Designing a minibinder against a phage tail assembly chaperone-like protein

How can a small helical protein cover a patch of aromatic side chains while also satisfying the polar backbone and charged groups around it? That is the problem posed by this site on a phage tail assembly chaperone-like domain-containing protein, where helices, strands and loops meet. All structures and binding effects described here come from computer modelling, not experiment.

The target sequence, possibly a single domain of the protein: MLIYYAQSTGGFYNSIDHANNLPEDAIKITDEEYRALFAAPFLNKCIESDAKGRPVLSDMSVNELTVRATSEKNWRDALLTATDRLIARDRDEMDDGGGTTLDQTQYTQLQAYRRAMRDWPQDEHFPATEHRPVAPSWLAGHL

The 69-residue starting binder: GPVDIEALKRDPVALHDMVMSRPPEVVRETVREVLRRDPSARMKAFVEFAVKNSEPAHSEALKEALAEH

Here is the predicted structure of the unmutated complex.
Amino acid sequence: MLIYYAQSTGGFYNSIDHANNLPEDAIKITDEEYRALFAAPFLNKCIESDAKGRPVLSDMSVNELTVRATSEKNWRDALLTATDRLIARDRDEMDDGGGTTLDQTQYTQLQAYRRAMRDWPQDEHFPATEHRPVAPSWLAGHL
Amino acid sequence: GPVDIEALKRDPVALHDMVMSRPPEVVRETVREVLRRDPSARMKAFVEFAVKNSEPAHSEALKEALAEH
């Protein structure tokens, strides 16, 4: 099976499924080239075409990284806001003298998660989405 | 044969092989199931990388799968 790349579409093609439908600018690439491009796709990298139309890994542009950073900060802010409400509810429930929705372990886990969220923009891998702080497994059910 | 969702979750190259070899509607439904089983930011990033590096019809199918998660 042969693998092809076309700069015009940014897409990858194979000789089995696309033999008669390859873009005019498609070039053959090796399996080694193909595997290297997709084995680690998520450390703020993108695939770009070089001057010969070949696919290469490059660092994301400053503009693209800036857009992603803004999106990640917005995501972080939304979760901090949503979990502020859980903290406030927990305090109201304690003041009322009934049982709380969160137990002490969950409350501690939530505070640790919120600290990681506040620190997310300073993480060395920021804004790579795959390195986001990991939420406690129970949190989604309370949002 | 049936697509092995657990293999796709483990191997980004296998995921992109599937995207390249299957019709867009199959890609969309397969990736929806992958994201349903693994909703992690890591898996979402793999799919987003595939959006950028697939021919247009597959990229649209992947965007549709992402929009549900």
């Amino acid at each position: 099976m042969l693998i092809y790349y076309a700069q015009s579409t940014g897409g990858f093609y194979n000789s089995i499924d696309h033999a008669n439908n390859l873009p005019e600018d498609a070039i053959k690439i090796t399996d080694e080239e193909y595997r290297a491009l997709f084995a680690a796709p998520f450390l703020n990298k993108c695939i770009e075409s070089d001057a010969k139309g070949r696919p290469v890994l490059s660092d994301m542009s400053v503009n693209e990284l800036t857009v992603r950073a803004t999106s990640e900060k917005n995501w972080r802010d939304a979760l901090l806001t949503a979990t502020d409400r859980l903290i406030a509810r927990d305090r109201d429930e304690m003041d009322d003298g009934g049982g709380t929705t969160l137990d002490q372990t969950q409350y501690t886990q939530l505070q640790a998660y919120r600290r990681a969220m506040r620190d997310w923009p300073q993480d060395e891998h920021f804004p790579a989405t795959e390195h986001r702080p990991v939420a406690p497994s129970w949190l989604a059910g309370h949002l | 044969g049936p697509v092995d969702i657990e293999a796709l979750k483990r191997d980004p190259v296998a995921l992109h092989d599937m995207v390249m070899s299957r019709p867009p509607e199959v890609v969309r439904e397969t990736v929806r199931e992958v994201l349903r089983r693994d909703p992690s930011a890591r898996m979402k990033a793999f799919v987003e990388f595939a959006v950028k590096n697939s021919e247009p019809a597959h990229s649209e199918a992947l965007k549709e799968a992402l929009a549900e998660h």

The binder approaches mainly with its second and fourth helices. Each variant is built on the best design so far and compared with it.

What happens when the binder's Phe49 goes to Asn, Lys52 to Arg and Glu55 to Asp?

Prediction: The combination is advantageous and is carried forward. In the fourth helix, position 49 trades the target's Phe38, Pro41 and Ile47 for Phe42, while Arg52 keeps the salt bridge to target Glu64 and adds one to Glu48. Loop residue 55 still rests on target Tyr13, and the binder's Asn53 gains hydrogen bonds to the backbone of target Gly10 and Ile47. Better polar pairing may help, but no single replacement can be credited.

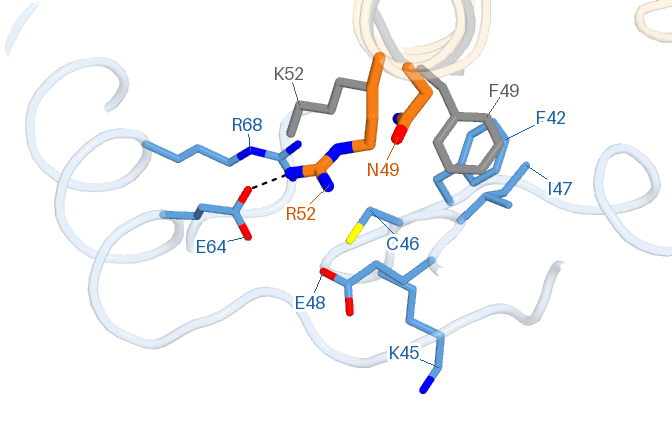
Phe49 to Asn and Lys52 to Arg near target Phe42, Glu48 and Glu64, with old side chains gray, new ones orange and target residues blue. Dashes in these pictures mark polar contacts in a single prediction; the discussion ignores those that don't recur across predictions.

How does Ser21 to Asn, in the binder's second helix, fare?

Prediction: It is severely damaging. Serine only grazes the target's Asn14 and Asp17, whereas asparagine hydrogen-bonds to Asn14. That added bond does not explain the loss.

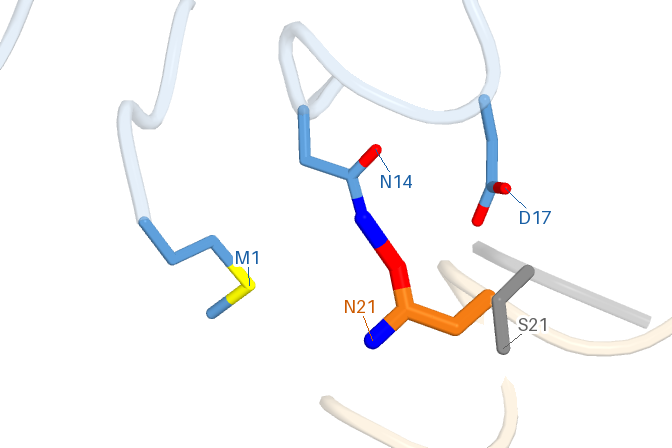
Ser21 to Asn beside target Met1, Asn14 and Asp17.

What about Ala45 to Leu together with Asp55 to Arg?

Prediction: The pair does heavy damage. In the fourth helix, position 45 leaves the target's Glu130 for Phe42. Arg55 keeps target Tyr13 and adds a hydrogen bond to His18. The added bulk or reversed charge may be unwelcome, but the contacts do not settle it.

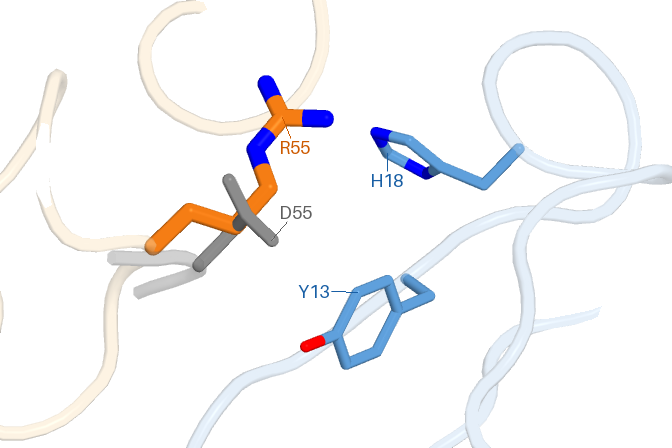
Asp55 to Arg with target Tyr13 and His18.

What follows from Met20 to Tyr, Ala45 to Leu and Arg52 to Glu?

Prediction: The set is severely damaging, and no reliable complex emerges. Met20, in the second helix, had nestled against the target's Phe12, Tyr13 and Tyr34, where a rigid ring may not fit. Glu52 would face the target's acidic Glu48 and Glu64, plausibly turning attraction into repulsion.

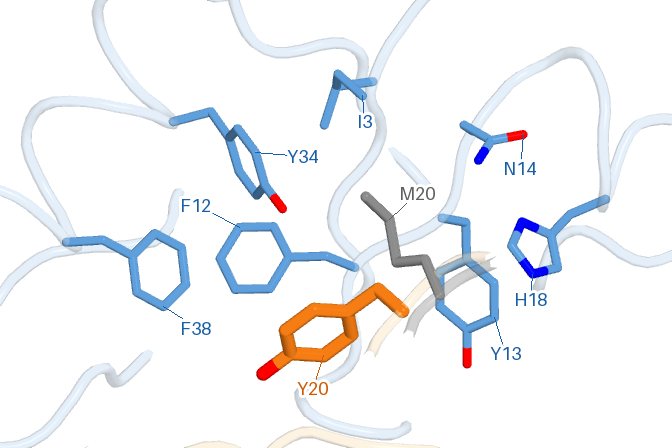
Met20 to Tyr, laid onto the earlier design's pose, near target Phe12, Tyr13 and Tyr34.

What does Phe46 to Ala do in the binder's fourth helix?

Prediction: This replacement is damaging. The ring lay against the target's Phe38 and Phe42, while alanine scarcely reaches Phe42. The binder's Asn53 also loses its bond to the target's Ile47 backbone. Less cover for the aromatic patch is a likely cause.

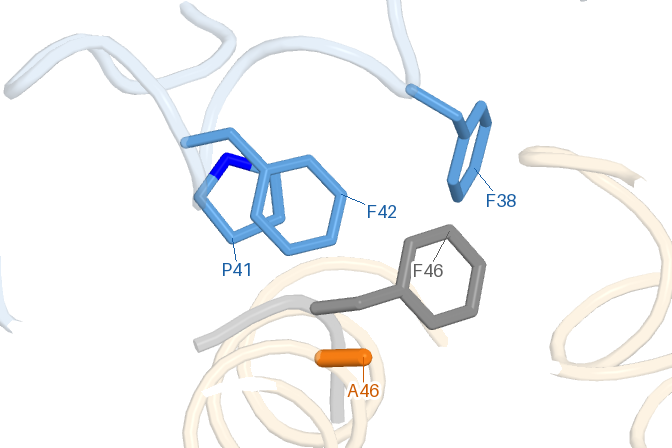
Phe46 to Ala beside target Phe38, Pro41 and Phe42.

Where do Ser21 to Asp, Ala45 to Pro and Arg52 to Thr lead?

Prediction: Together they are highly damaging, leaving the binder's placement uncertain. Each is suspect: Asp21 would sit near the target's Asp17, proline tends to disrupt a helix, and threonine cannot form Arg52's salt bridges.

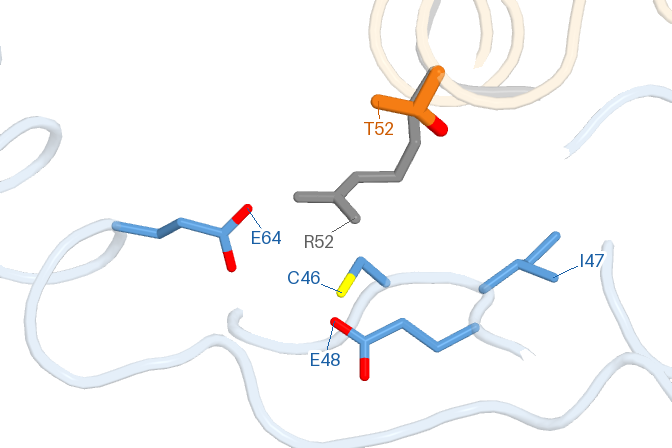
Arg52 to Thr, laid onto the earlier design's pose, near target Cys46, Glu48 and Glu64.

What is the effect of His16 to Tyr, Met20 to Ser and Phe46 to Tyr?

Prediction: Severe damage results, with no dependable bound structure. His16, in the second helix, had touched the target's Phe12 and Phe38 and hydrogen-bonded to Tyr34. Tyrosine may crowd that spot, serine would give up much of Met20's nonpolar surface, and Tyr46 would bring a hydroxyl to a greasy patch. These effects cannot be separated.

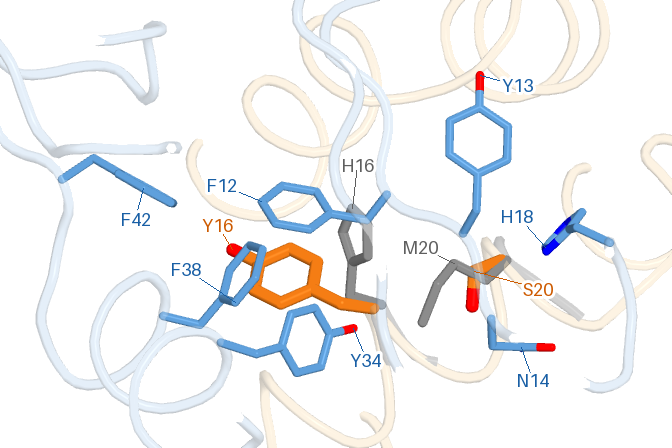
Met20 to Ser and His16 to Tyr, laid onto the earlier design's pose, near target Phe12, Tyr34 and Phe38.

How does the binder respond to Asp17 to Phe with Ser21 to Tyr?

Prediction: The pair is very damaging, and the model cannot place the binder with confidence. Phenylalanine cannot make the side-chain hydrogen bond that the binder's Asp17 offered target Tyr34. Two rings on neighboring turns of the second helix may also be too bulky.

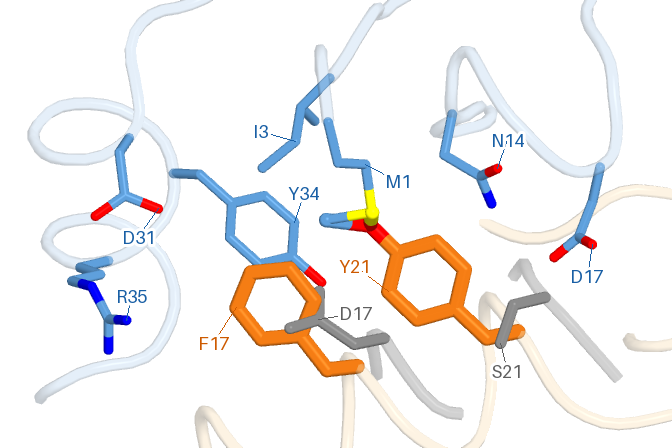
Asp17 to Phe and Ser21 to Tyr near target Asn14, Asp17 and Tyr34.

What comes of Phe46 to Arg with Asn53 to Tyr?

Prediction: These replacements are advantageous, and both are kept. Arg46 has no lasting contact with the target. Tyr53, at the end of the fourth helix, now covers the target's Phe38 and Phe42 as well as Phe12 and Ile47. It loses asparagine's bond to target Gly10, retains the one to the Ile47 backbone, and pairs its own backbone with that of Phe12. It seems to take over Phe46's role, which could explain why losing that ring is affordable here but was costly with alanine.

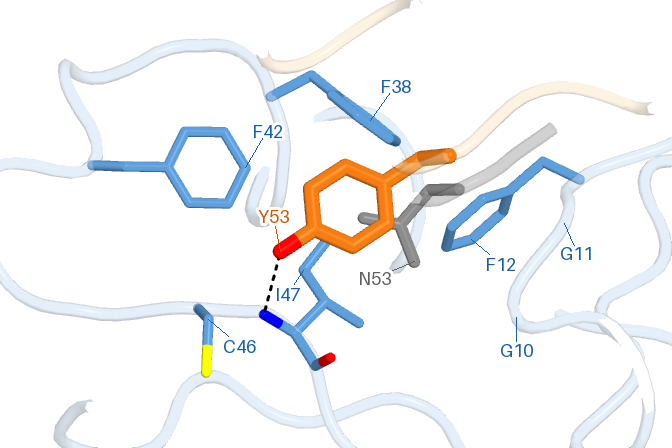
Asn53 to Tyr among target Phe12, Phe38, Phe42 and Ile47.

What if the binder's Asp55 goes to Val and Ala57 to Glu?

Prediction: The change is strongly damaging. Valine still leans on the target's Tyr13, and position 57, in the fifth helix, makes no steady contact before or after. The binder's Asp11 gains a salt bridge to target Arg35, while its Asp17 loses a backbone bond to Tyr34. These modest shifts leave the large loss unexplained.

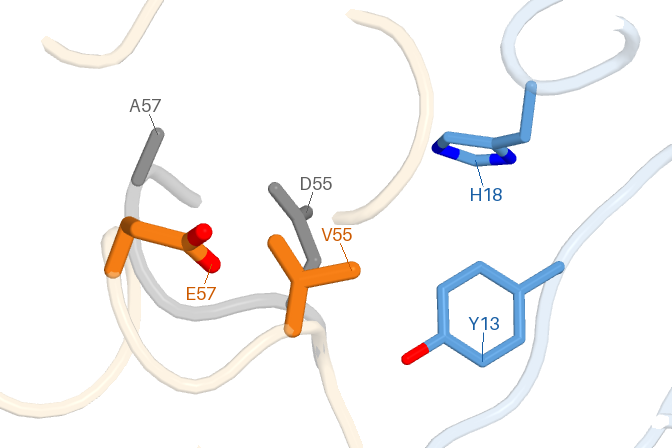
Asp55 to Val and Ala57 to Glu, with target Tyr13 and His18.

How do Arg10 to Lys, His16 to Phe and Asn49 to Phe fare?

Prediction: The trio proves severely damaging. Position 10, in the first helix, stays clear of the target. Phe16 adds target Phe12 to its neighbors, and Phe49 reaches target Phe38 and Ile47 as well as Phe42. Meanwhile the binder's Tyr53 loses Phe38 and Phe42, suggesting that the rings compete for the same surface.

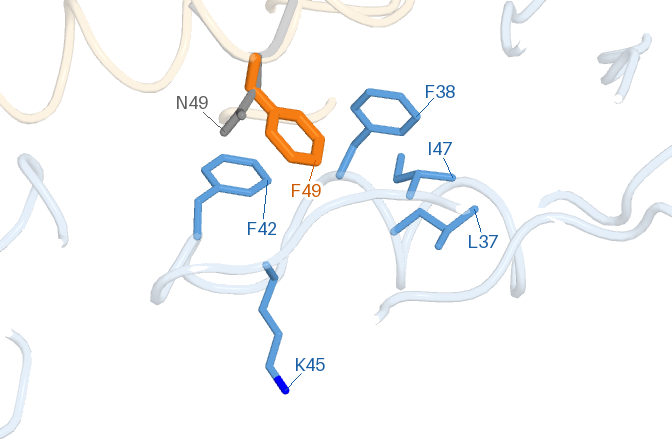
Asn49 to Phe near target Phe38, Phe42 and Ile47.

What do Pro12 to Leu and Met20 to Leu bring?

Prediction: They bring severe damage. Loop residue 12 shifts from the target's Ala39 to Ala40 and Pro41. Leu20 keeps methionine's neighbors and adds target Met1 and Asn14, while the binder's Asp17 swaps a hydrogen bond to target Tyr34 for a salt bridge to Arg35. Removing proline may loosen the loop.

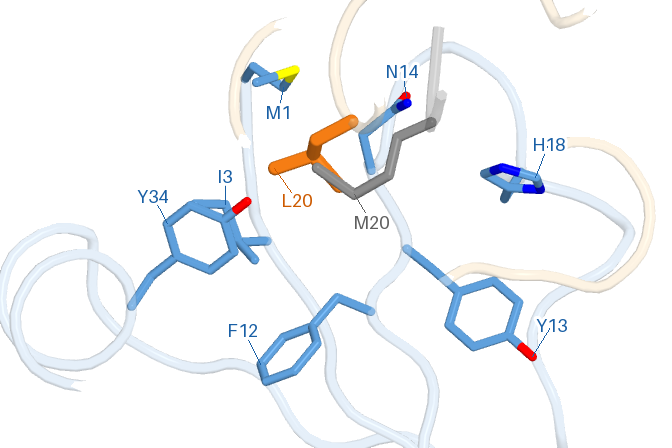
Met20 to Leu near target Met1, Ile3, Phe12 and Tyr34.

And Met20 to Leu alone?

Prediction: It is damaging, though less so than the pair, implying that Leu12 added to the cost. Leu20 makes the same contacts as in that variant, and the binder's Asp17 no longer bonds to target Tyr34. The contacts give no clear cause, but branched leucine may fit less comfortably than flexible methionine.

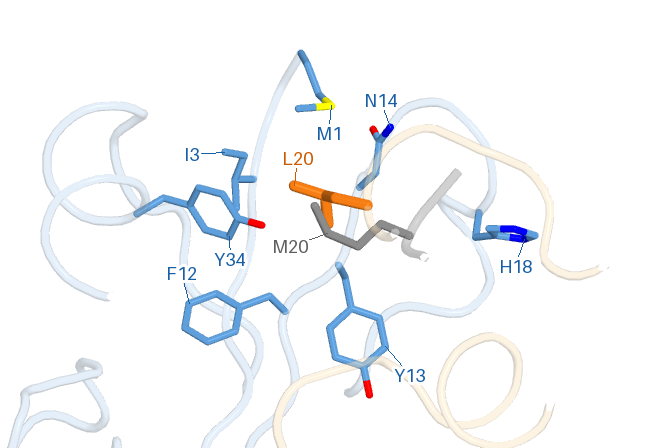
Met20 to Leu on its own, with target Ile3, Phe12, Tyr13 and Tyr34.

What does Val13 to Phe do in the binder's second helix?

Prediction: Phenylalanine is advantageous and is carried forward. It keeps the target's Arg35 and Phe38 and exchanges Ala39 for Tyr34, probably covering this helical face more fully. The binder's His16 and Met20 gain backbone hydrogen bonds with target Tyr34 and Asn14, respectively. The binder's Asp17 loses its bonds to Tyr34, so these appear dispensable.

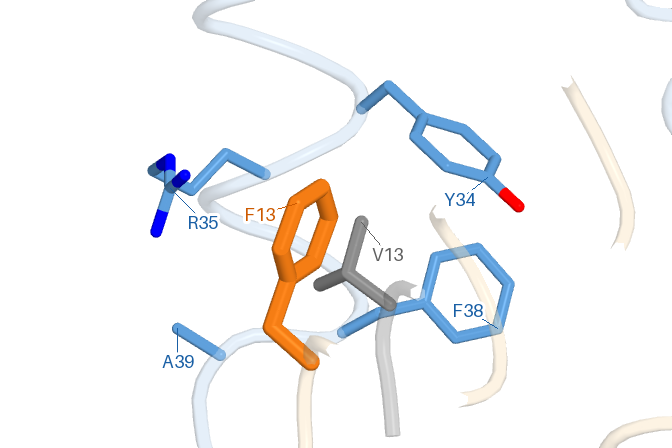
Val13 to Phe against target Tyr34, Arg35, Phe38 and Ala39.

What happens with Tyr53 to Phe in the binder?

Prediction: The replacement is severely damaging, and no trustworthy complex forms. Only the hydroxyl is removed. Its hydrogen bond to the target's Ile47 backbone probably anchors the ring among the nonpolar side chains.

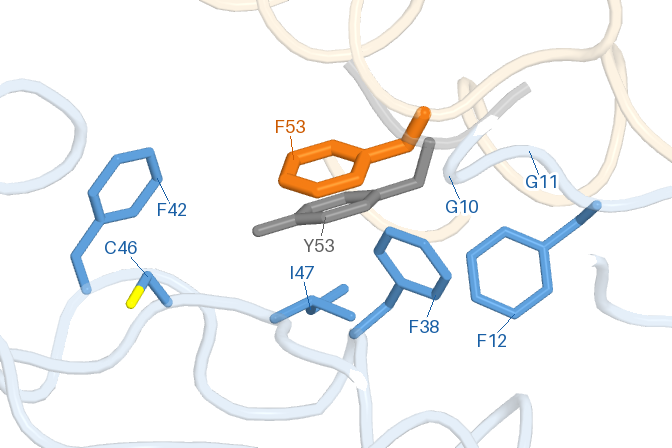
Tyr53 to Phe near target Phe12, Phe38, Phe42 and Ile47.

What about the binder's Ala41 to Val, Arg42 to His and Ser54 to Ala?

Prediction: The combination is damaging. In the fourth helix, Val41 still meets the target's Arg132, and His42 hydrogen-bonds to the backbone of target Glu130 and Arg132, where arginine had only brushed Glu130. Loop residue 54 remains marginal. The contacts do not account for the decline.

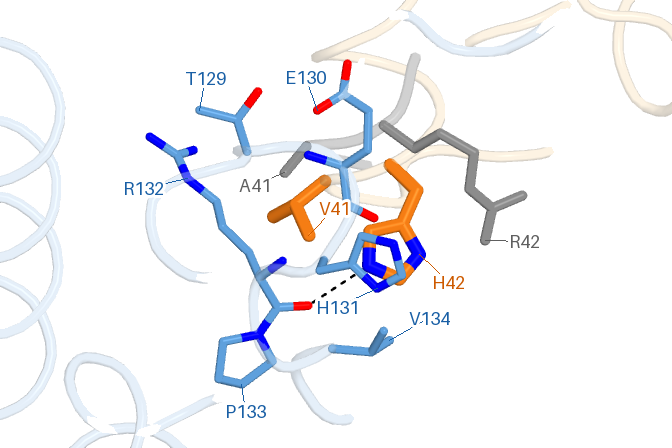
Arg42 to His and Ala41 to Val beside target Thr129, Glu130 and Arg132.

The best design overall carries Val13 to Phe, Phe46 to Arg, Phe49 to Asn, Lys52 to Arg, Asn53 to Tyr and Glu55 to Asp. It is predicted to bind far better than the start, with a confidently modelled interface.

Its sequence: GPVDIEALKRDPFALHDMVMSRPPEVVRETVREVLRRDPSARMKARVENAVRYSDPAHSEALKEALAEH

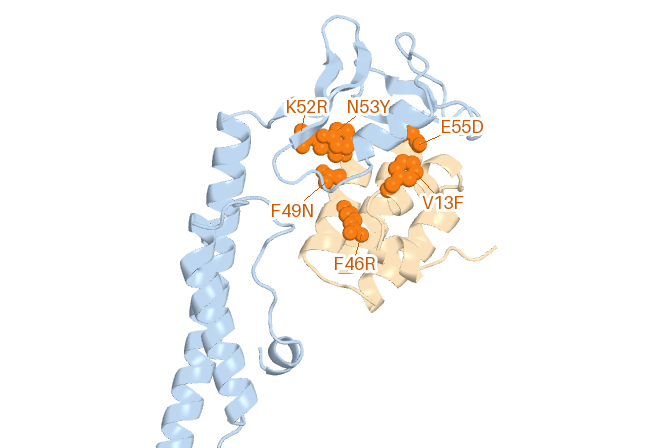
The whole final complex, with the target pale blue, the binder pale orange and side chains that differ from the start as orange spheres.

What, then, does this target want? The predictions favor tyrosine at binder position 53, with its ring among the target's Phe12, Phe38 and Phe42 and its hydroxyl on the Ile47 backbone. They favor phenylalanine at 13 against target Tyr34, Arg35 and Phe38, and flexible methionine at 20 against Ile3, Phe12, Tyr13 and Tyr34. Small serine is preferred over asparagine at 21. With less certainty, since these were changed only in groups, they support Pro12, His16, Ala45, Asn49 and Asp55 on the binder, along with a positive Arg52 facing target Glu64.

The predictions argue against removing the Tyr53 hydroxyl, crowding that residue with other rings, or leaving the target's aromatic patch uncovered. Extra contacts alone are a poor guide, since several variants gain hydrogen bonds and are still predicted to bind less well.